Q: A phenylalanine sits on a strand of the target, between a lysine and a glutamine, facing an antibody Fv. The target is a DUF2513 domain-containing protein from Enterobacterales, and each chain is numbered sequentially.

Target: MKPDYDIIRKLLGVFLESKRTFITIDDIIKGTDSGIIDEDFLFHFLLIVENGLISNKNLTCNSPEDVGLTFGLNGNIIKFQVPVRLTQSGIDFANALNQKPVLEKVKKELAEAPFTFVKAAAAKIFSKILSDKLGID

Starting antibody: VH: EVQLVESGGGLVQPGGSLRLSCAASGFTFSSYFMHWVRQATGKGLEWVSGILTSGYRFYPDSVKGRFTISRENAKNSLYLQMNSLRAGDTAVYYCARRRLGEDVDYNSFDVWGQGTTVTVSS VL: DIQMTQSPSTLSASVGDRVTITCRASQSVDDYLAWYQQKPGKAPKLLIYKADTLESGVPSRFSGSGSGTEFTLTISSLQPDDFATYYCKQSYMADTFGQGTKVEIK

Modelled complex:
């Protein structure tokens, strides 16, 4: 399974659309097309956790458990409620992916690129768009 | 038999500190999230702190920065360090085990200790 | 923060009565609601979790219903052992107890 940046944009977008600073894993799941923890959700949620895009009230996320997901003794998925926020890098990436030109370029040209490269590239593309709009260097 | 036994309560002056302990037995302590709940005399229940198996700690605003929850899995023990105590912290403090869910953990407290009393008075 | 309001605060009833206690949340908590029973001088005891699911060992005369913002605990036929204080708790975001409902003998 490889990253789907439409799914990532939608997951991070739940935070941007919320009026609250903190939301829960249930809020994130409800913002998905399927509304359940399927393989697409699990894969992308773990990428978001691993890449430091979300955190808890302590401004930490060292494991999925710190943001409301753990695994039982049989390897089953267990969800639970933890207050979760976007980190600064999470906000920046979410805003970049919300730009249609950024998202389309990422999907078309960077589909096979490493996730960390895509994150950096998306930020640069968005920065150029902003610089052009505002007339700043 | 699943048991939780609190200790460490007592009388303390405002601004003082106290450390509560909770000894667990009859279950795999390291696999459970653990909590503290307090109850002032004649009042309702108030959640005070929680700790995940990862070590992530939860606090309401009323105690954040003053109370620290911790655990020692090797000793089957949960702790609450209470600093800068106020009269409003006077209560019975309960140790509570969080019920382990199959697919969803609903944060239900299925096992409670008998409580230990903390009195903050001049 | 999510506020939990129970009603009534006190309820007088006789053995055999049907008792209904209501809990209202200030915002939706989905089914992240539990009910606890507490007798004087004792620790609370879990009765119901997931709004409507009986904890093991709890008599079937207890039932829970509701979702979102409105929840009900029902005791179908009150027994002498049921005179206690009852608390709801939401756990959708943090943990917040209602103020309690005392069930007294009439």
């Amino acid at each position: 399974m490889k990253p789907d940046y439409d799914i990532i944009r939608k997951l991070l977008g739940v935070f941007l659309e919320s009026k609250r600073t903190f939301i829960t894993i249930d809020d994130i799941i409800k913002g998905t097309d399927s509304g359940i923890i399927d393989e697409d959700f699990l894969f992308h949620f773990l990428l978001i956790v691993e890449n430091g895009l979300i955190s808890n009230k302590n401004l930490t996320c060292n494991s999925p458990e710190d943001v409301g997901l753990t695994f039982g003794l049989n390897g089953n998925i267990i969800k639970f409620q933890v207050p979760v926020r976007l980190t600064q890098s999470g906000i920046d990436f979410a805003n970049a992916l919300n730009q249609k030109p950024v998202l389309e370029k990422v999907k078309k040209e960077l589909a096979e690129a490493p996730f960390t490269f895509v994150k950096a590239a998306a930020a640069k593309i968005f920065s150029k768009i902003l610089s052009d709009k505002l007339g700043i260097d | 038999e699943v048991q939780l036994v609190e200790s460490g309560g007592g009388l303390v002056q405002p601004g003082g500190s106290l450390r509560l302990s909770c000894a667990a037995s009859g279950f795999t302590f390291s696999s459970y999230f653990m909590h503290w709940v307090r109850q002032a005399t004649g009042k309702g229940l108030e959640w005070v702190s929680g700790i995940l198996t990862s070590g992530y700690r939860f606090y309401p605003d009323s105690v954040k920065g003053r109370f620290t929850i911790s655990r020692e899995n090797a000793k089957n023990s949960l702790y609450l360090q209470m600093n800068s105590l106020r009269a409003g912290d006077t209560a019975v403090y309960y140790c509570a085990r969080r019920r382990l869910g199959e697919d969803v953990d609903y944060n239900s407290f299925d096992v409670w200790g008998q409580g230990t009393t903390v009195t903050v008075s001049s | 923060d999510i506020q939990m309001t129970q009603s009534p605060s006190t309820l007088s009833a006789s053995v055999g009565d049907r008792v209904t206690i209501t809990c209202r949340a200030s915002q939706s908590v989905d089914d992240y609601l539990a009910w606890y029973q507490q007798k004087p001088g004792k620790a609370p005891k879990l009765l119901i979790y997931k709004a409507d699911t009986l904890e093991s060992g709890v008599p079937s005369r207890f039932s829970g219903s509701g979702s979102g913002t409105e929840f009900t605990l029902t005791i179908s036929s009150l027994q002498p052992d049921d005179f206690a204080t009852y608390y709801c708790k939401q756990s959708y975001m943090a943990d917040t107890f209602g103020q309690g409902t005392k069930v007294e003998i009439k």

What do the answers rest on?

A: Every structure and binding effect here is computed, not measured.

Q: The first mutant changes light-chain A to D at position 94, in CDR-L3, where alanine makes no lasting target contact. Is predicted binding better?

A: Better, yes. D94 forms a salt bridge with target K57, which probably explains the gain, although heavy-chain R57 loses its backbone hydrogen bond to target N58. This becomes the baseline.

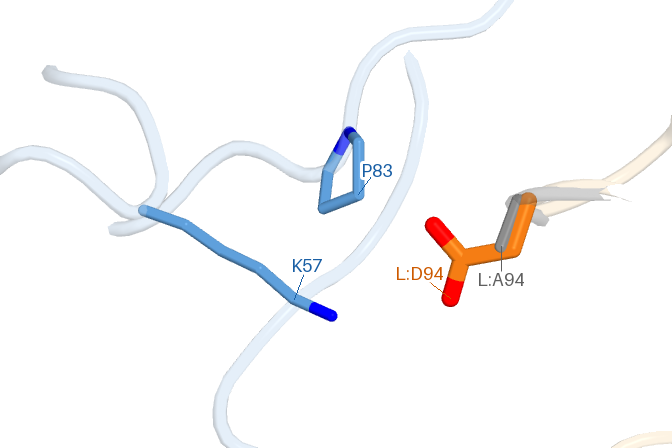
Light-chain A to D at position 94 near target K57 and P83, with the old side chain gray, the new orange and the target blue. The close-ups each come from a single predicted structure, whose polar contacts are dashed; the text goes by what most predictions agree on, which may be fewer bonds.

Q: Next come heavy-chain T to M at position 53, S to T at 54 and R to V at 98. In CDR-H2, T53 hydrogen-bonds to target E65, and S54 to E65 and D66; R98, in CDR-H3, grazes target F80. Improvement or regression?

A: A predicted improvement, and all three carry forward. The pose shifts: M53 rests against target I78, T54 hydrogen-bonds to E65, V98 has no stable contact, and heavy-chain Y56 now reaches E65 and D66. Methionine plausibly suits the hydrophobic I78, but no substitution can take the credit alone.

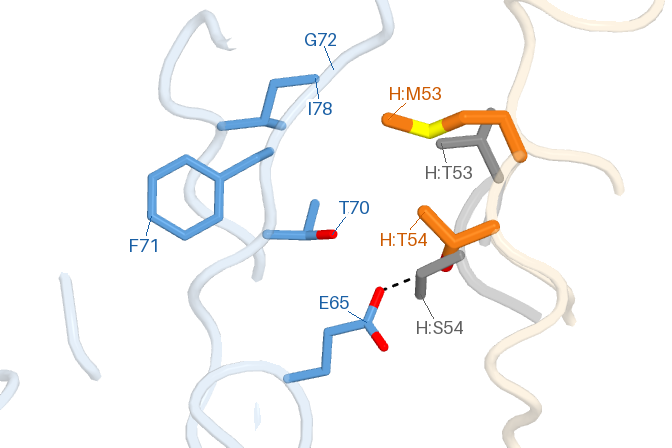
Heavy-chain T to M at position 53 and S to T at 54 near target E65, T70 and I78, with the old binder overlaid on the new pose.

Q: Light-chain Y92, in CDR-L3, lies against target R20, T24 and D27, hydrogen-bonding to R20, D27 and, through its backbone, Q81. What does Y to L at position 92 do?

A: It greatly weakens predicted binding. Leucine touches T24 and Q81 but makes none of those hydrogen bonds. This polar patch seems to favor tyrosine's ring and hydroxyl.

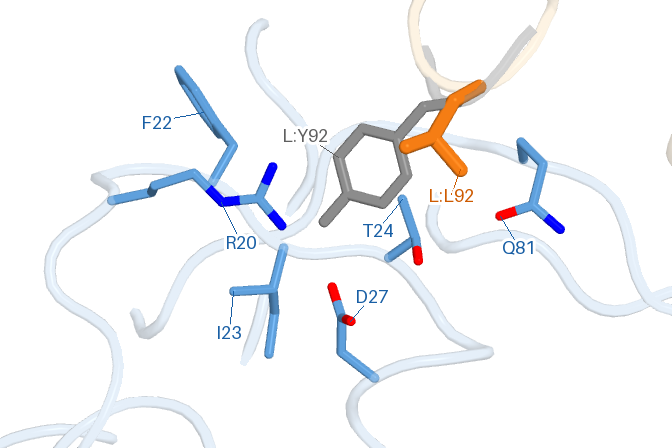
Light-chain Y to L at position 92 near target R20, T24, D27 and Q81.

Q: Neighboring light-chain M93 nestles against target F22 and P83. Is M to N at position 93 expected to increase affinity?

A: No, a large decrease is expected, and the antibody cannot be placed reliably. A short, polar amide is probably a poor partner for those nonpolar rings.

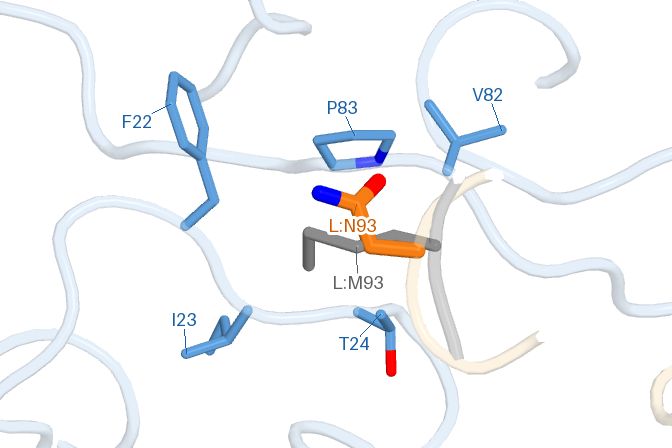
Light-chain M to N at position 93, overlaid on the earlier pose near target F22 and P83.

Q: Say we combine heavy-chain M to W at position 53, T to S at 54 and light-chain Y to L at 92. The old residues meet target I78, E65 and the patch around D27, respectively. Gain, loss or no real change?

A: A large predicted loss, with no dependable pose. The leucine is already costly alone, so this says little about the heavy-chain pair.

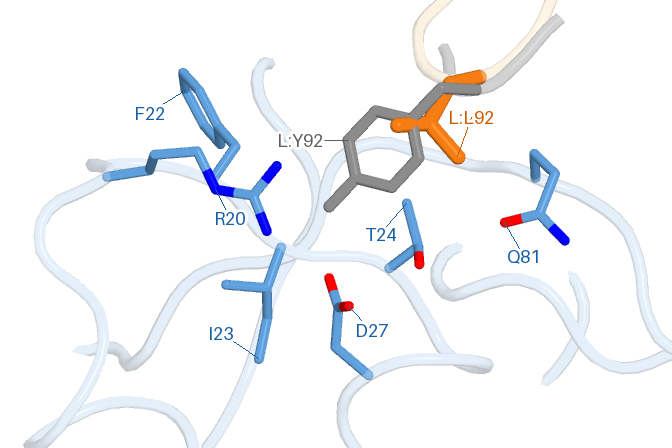
Light-chain Y to L at position 92 in the combined mutant, near target R20, T24, D27 and Q81.

Q: Light-chain S91, also in CDR-L3, just brushes target Q81. Does S to H at position 91 strengthen binding?

A: No, modelled binding gets weaker. Histidine makes fuller contact with Q81, while heavy-chain K64 loses its hydrogen bond to target N58. The larger ring may nudge the antibody, but the contacts give no clear explanation.

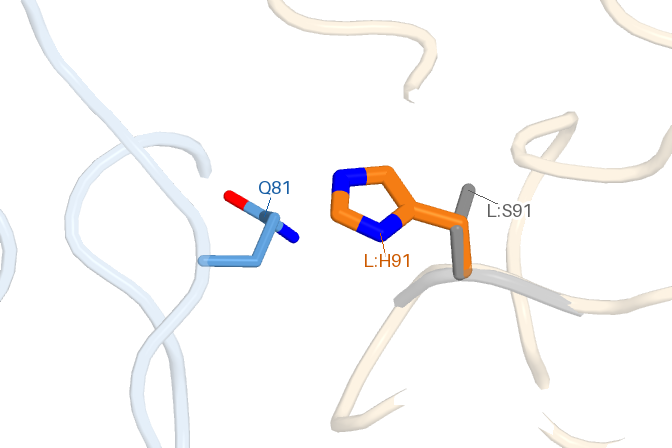
Light-chain S to H at position 91 beside target Q81.

Q: Light-chain Y32, in CDR-L1, lies against target D26 and Q81 and hydrogen-bonds to D26. Is binding better after Y to N at position 32?

A: It is predicted to be much worse. Asparagine touches and hydrogen-bonds to Q81 but loses D26. It is probably too short to span both as tyrosine does.

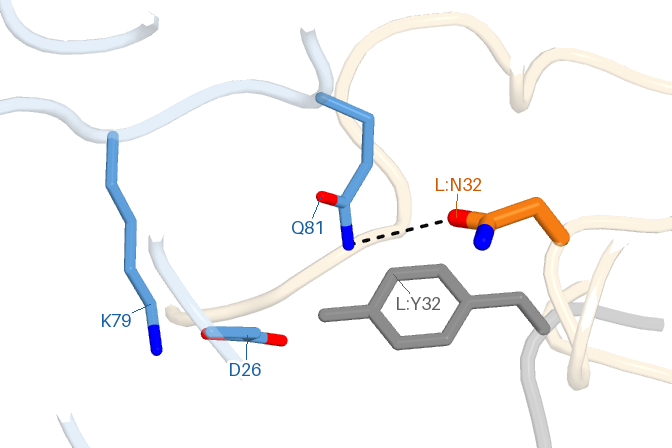
Light-chain Y to N at position 32 near target D26, K79 and Q81.

Q: Heavy-chain D105, in CDR-H3, rests against target K79 and forms a salt bridge with it, close to the like-charged target D26. Is D to E at position 105 an improvement or a regression?

A: A predicted regression. Glutamate touches target F80 and makes a backbone hydrogen bond with K79, but the salt bridge goes. With the charge unchanged, the extra length is the likely problem.

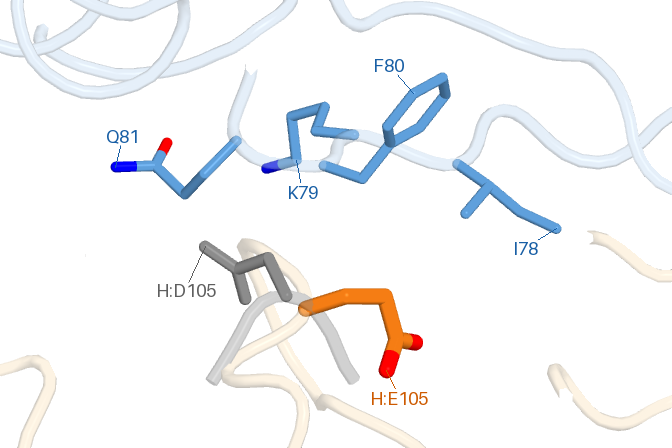
Heavy-chain D to E at position 105 near target K79, F80 and Q81.

Q: Heavy-chain T54 hydrogen-bonds to target E65. What does T to S at position 54 do on its own?

A: Nothing notable; computed binding holds steady. Serine keeps the hydrogen bond, suggesting that threonine's methyl group adds little. The baseline retains threonine.

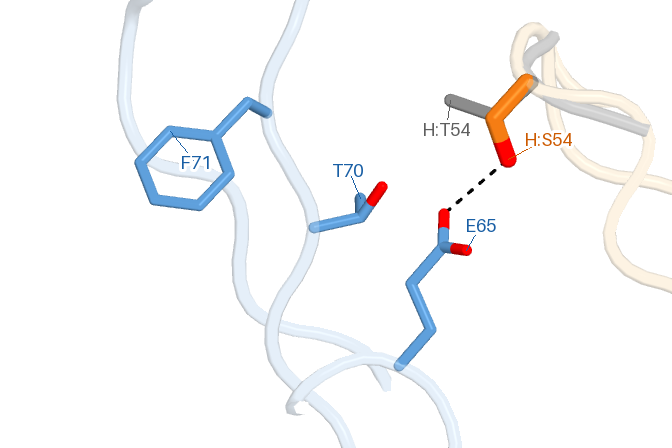
Heavy-chain T to S at position 54 near target E65, T70 and F71.

Q: Take heavy-chain F to I at position 33, with light-chain Y to F at 92 and D to M at 94. F33, in CDR-H1, skims target I78 and F80; Y92 hydrogen-bonds to target R20 and D27; D94 pairs with target K57. Should affinity rise?

A: No, a steep fall is expected, and the pose is uncertain. Removing both a hydroxyl and a salt-bridging charge could explain it, but the effects cannot be separated.

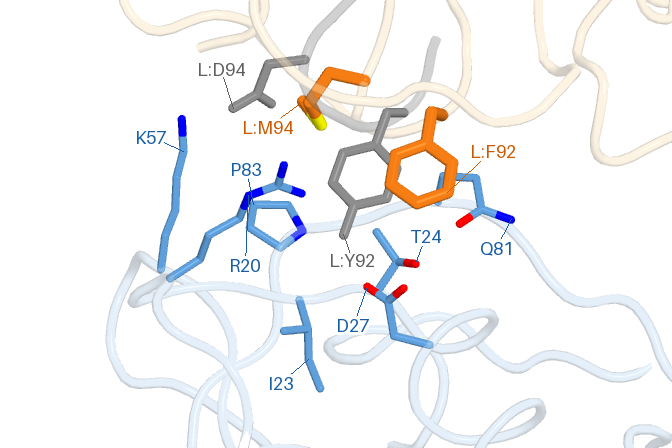
Light-chain Y to F at position 92 and D to M at 94 near target R20, D27 and K57.

Q: Suppose we make heavy-chain M to G at position 53, T to D at 54 and light-chain Y to F at 32. The old residues contact target I78, E65 and the D26 and Q81 pair, respectively. Gain, loss or no change?

A: A large predicted loss, without a trustworthy pose. Glycine has no side chain for I78, aspartate may repel E65, and phenylalanine lacks the hydroxyl for D26. Any of these could contribute.

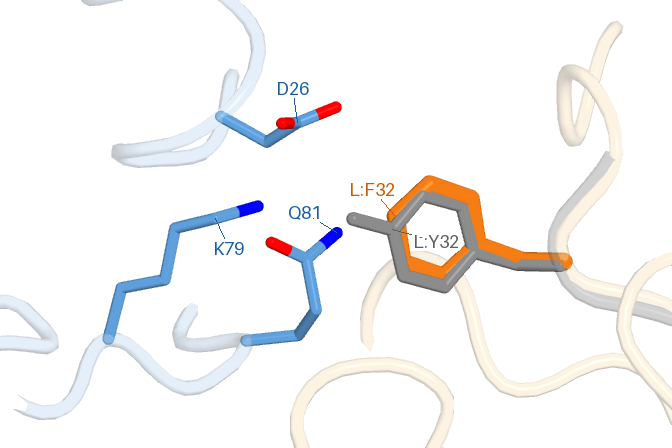
Light-chain Y to F at position 32, overlaid on the earlier pose near target D26, K79 and Q81.

Q: Back to light-chain Y92, with its hydrogen bonds to target R20, D27 and Q81. Does Y to R at position 92 strengthen binding?

A: No, predicted binding gets far weaker. Arginine forms a salt bridge with D27 and hydrogen-bonds to target T24 and Q81, but sits near the positive target K30. Like leucine, it loses R20 and lacks an aromatic ring, so tyrosine's shape may matter more than added charge.

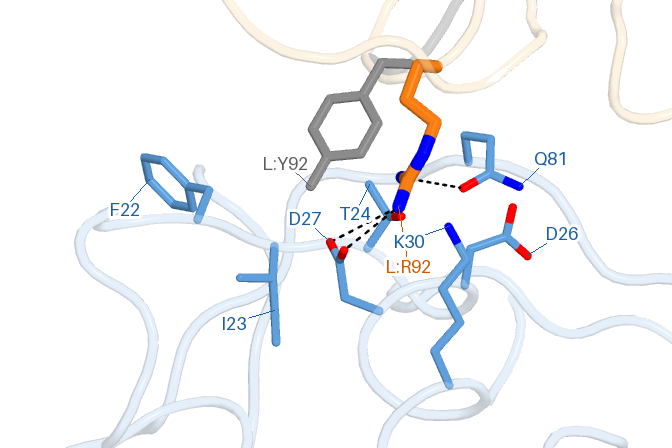
Light-chain Y to R at position 92 near target T24, D27, K30 and Q81.

Q: Heavy-chain F33 only skims target I78 and F80. Is binding better after F to Y at position 33?

A: It is far worse in the prediction. Tyrosine brushes target I78 and K79, while heavy-chain L52 loses target T70 and heavy-chain K64 loses target N58. The hydroxyl may disturb the fit, though such light contacts hardly explain so large a drop.

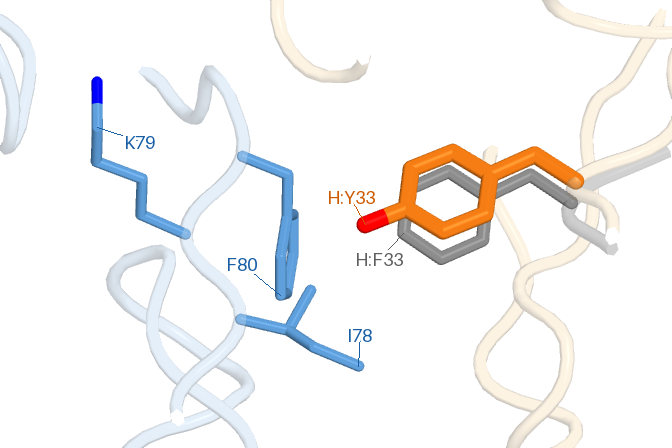
Heavy-chain F to Y at position 33 near target I78, K79 and F80.

Q: Heavy-chain D105 still pairs with target K79, near target D26. Is D to N at position 105 an improvement or a regression?

A: Neither; it is predicted to perform on par, and aspartate stays. Asparagine keeps touching K79, giving up both the salt bridge and the repulsion from D26, which may cancel. Together with glutamate, this suggests that length matters more than charge here.

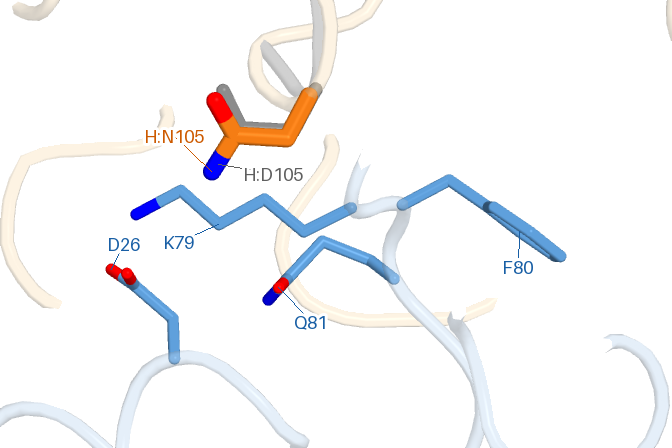
Heavy-chain D to N at position 105 near target D26, K79 and F80.

Q: Consider heavy-chain Y to H at position 56, F to P at 58 and D to V at 105. Y56 touches target E65 and hydrogen-bonds to D66, F58 leans on target F80, and D105 pairs with target K79. What happens to binding?

A: It weakens sharply in the model, and no reliable pose emerges. Proline might distort CDR-H2, and histidine might miss D66, but no single cause is isolated.

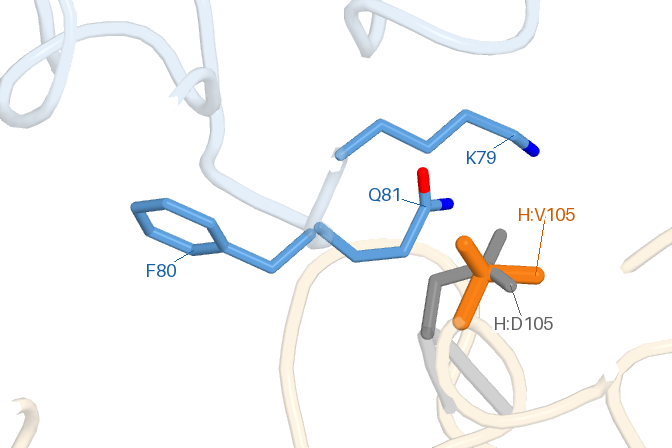
Heavy-chain D to V at position 105, overlaid on the earlier pose near target K79, F80 and Q81.

Q: Heavy-chain F58, in CDR-H2, leans on target F80. Is F to L at position 58 expected to increase affinity?

A: Yes, an increase is expected, and this becomes the baseline. Leucine only grazes target F80 and V82, but heavy-chain Y56 now meets F80, and heavy-chain framework D61 forms a salt bridge with target K57. The smaller side chain may let its neighbors settle closer.

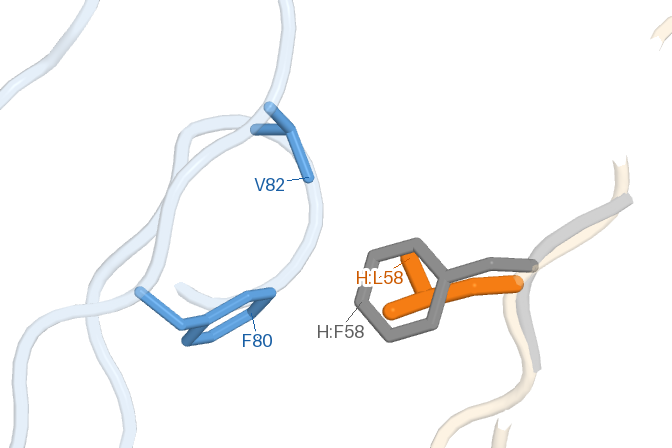
Heavy-chain F to L at position 58 near target F80 and V82.

Q: Which design comes out best overall?

A: That last mutant, with a confidently modelled interface and far better predicted binding than the start. It carries heavy-chain M53, T54, L58 and V98, plus light-chain D94.

Final antibody: VH: EVQLVESGGGLVQPGGSLRLSCAASGFTFSSYFMHWVRQATGKGLEWVSGILMTGYRLYPDSVKGRFTISRENAKNSLYLQMNSLRAGDTAVYYCARVRLGEDVDYNSFDVWGQGTTVTVSS VL: DIQMTQSPSTLSASVGDRVTITCRASQSVDDYLAWYQQKPGKAPKLLIYKADTLESGVPSRFSGSGSGTEFTLTISSLQPDDFATYYCKQSYMDDTFGQGTKVEIK

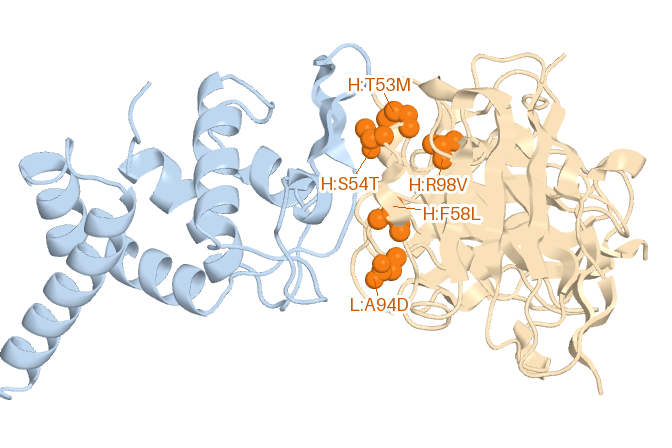
The final complex, with the target pale blue, the antibody pale orange and side chains differing from the start as orange spheres.

Q: What does this target want from a binder?

A: On the light chain, the predictions favor tyrosines at 32 and 92 for target D26, D27 and Q81, methionine at 93 for target F22 and P83, and an acid at 94 for target K57.

On the heavy chain, they favor a small hydroxyl residue at 54 for target E65, leucine over phenylalanine at 58, and aspartate or asparagine at 105 beside target K79. L52, M53 and Y56 cover target T70, I78 and F80, though their individual worth is untested.

The predictions argue against replacing those light-chain tyrosines, putting a short polar residue at light-chain 93, or enlarging light-chain 91, heavy-chain 33 or heavy-chain 105. A new contact seems to help only when the surrounding fit survives.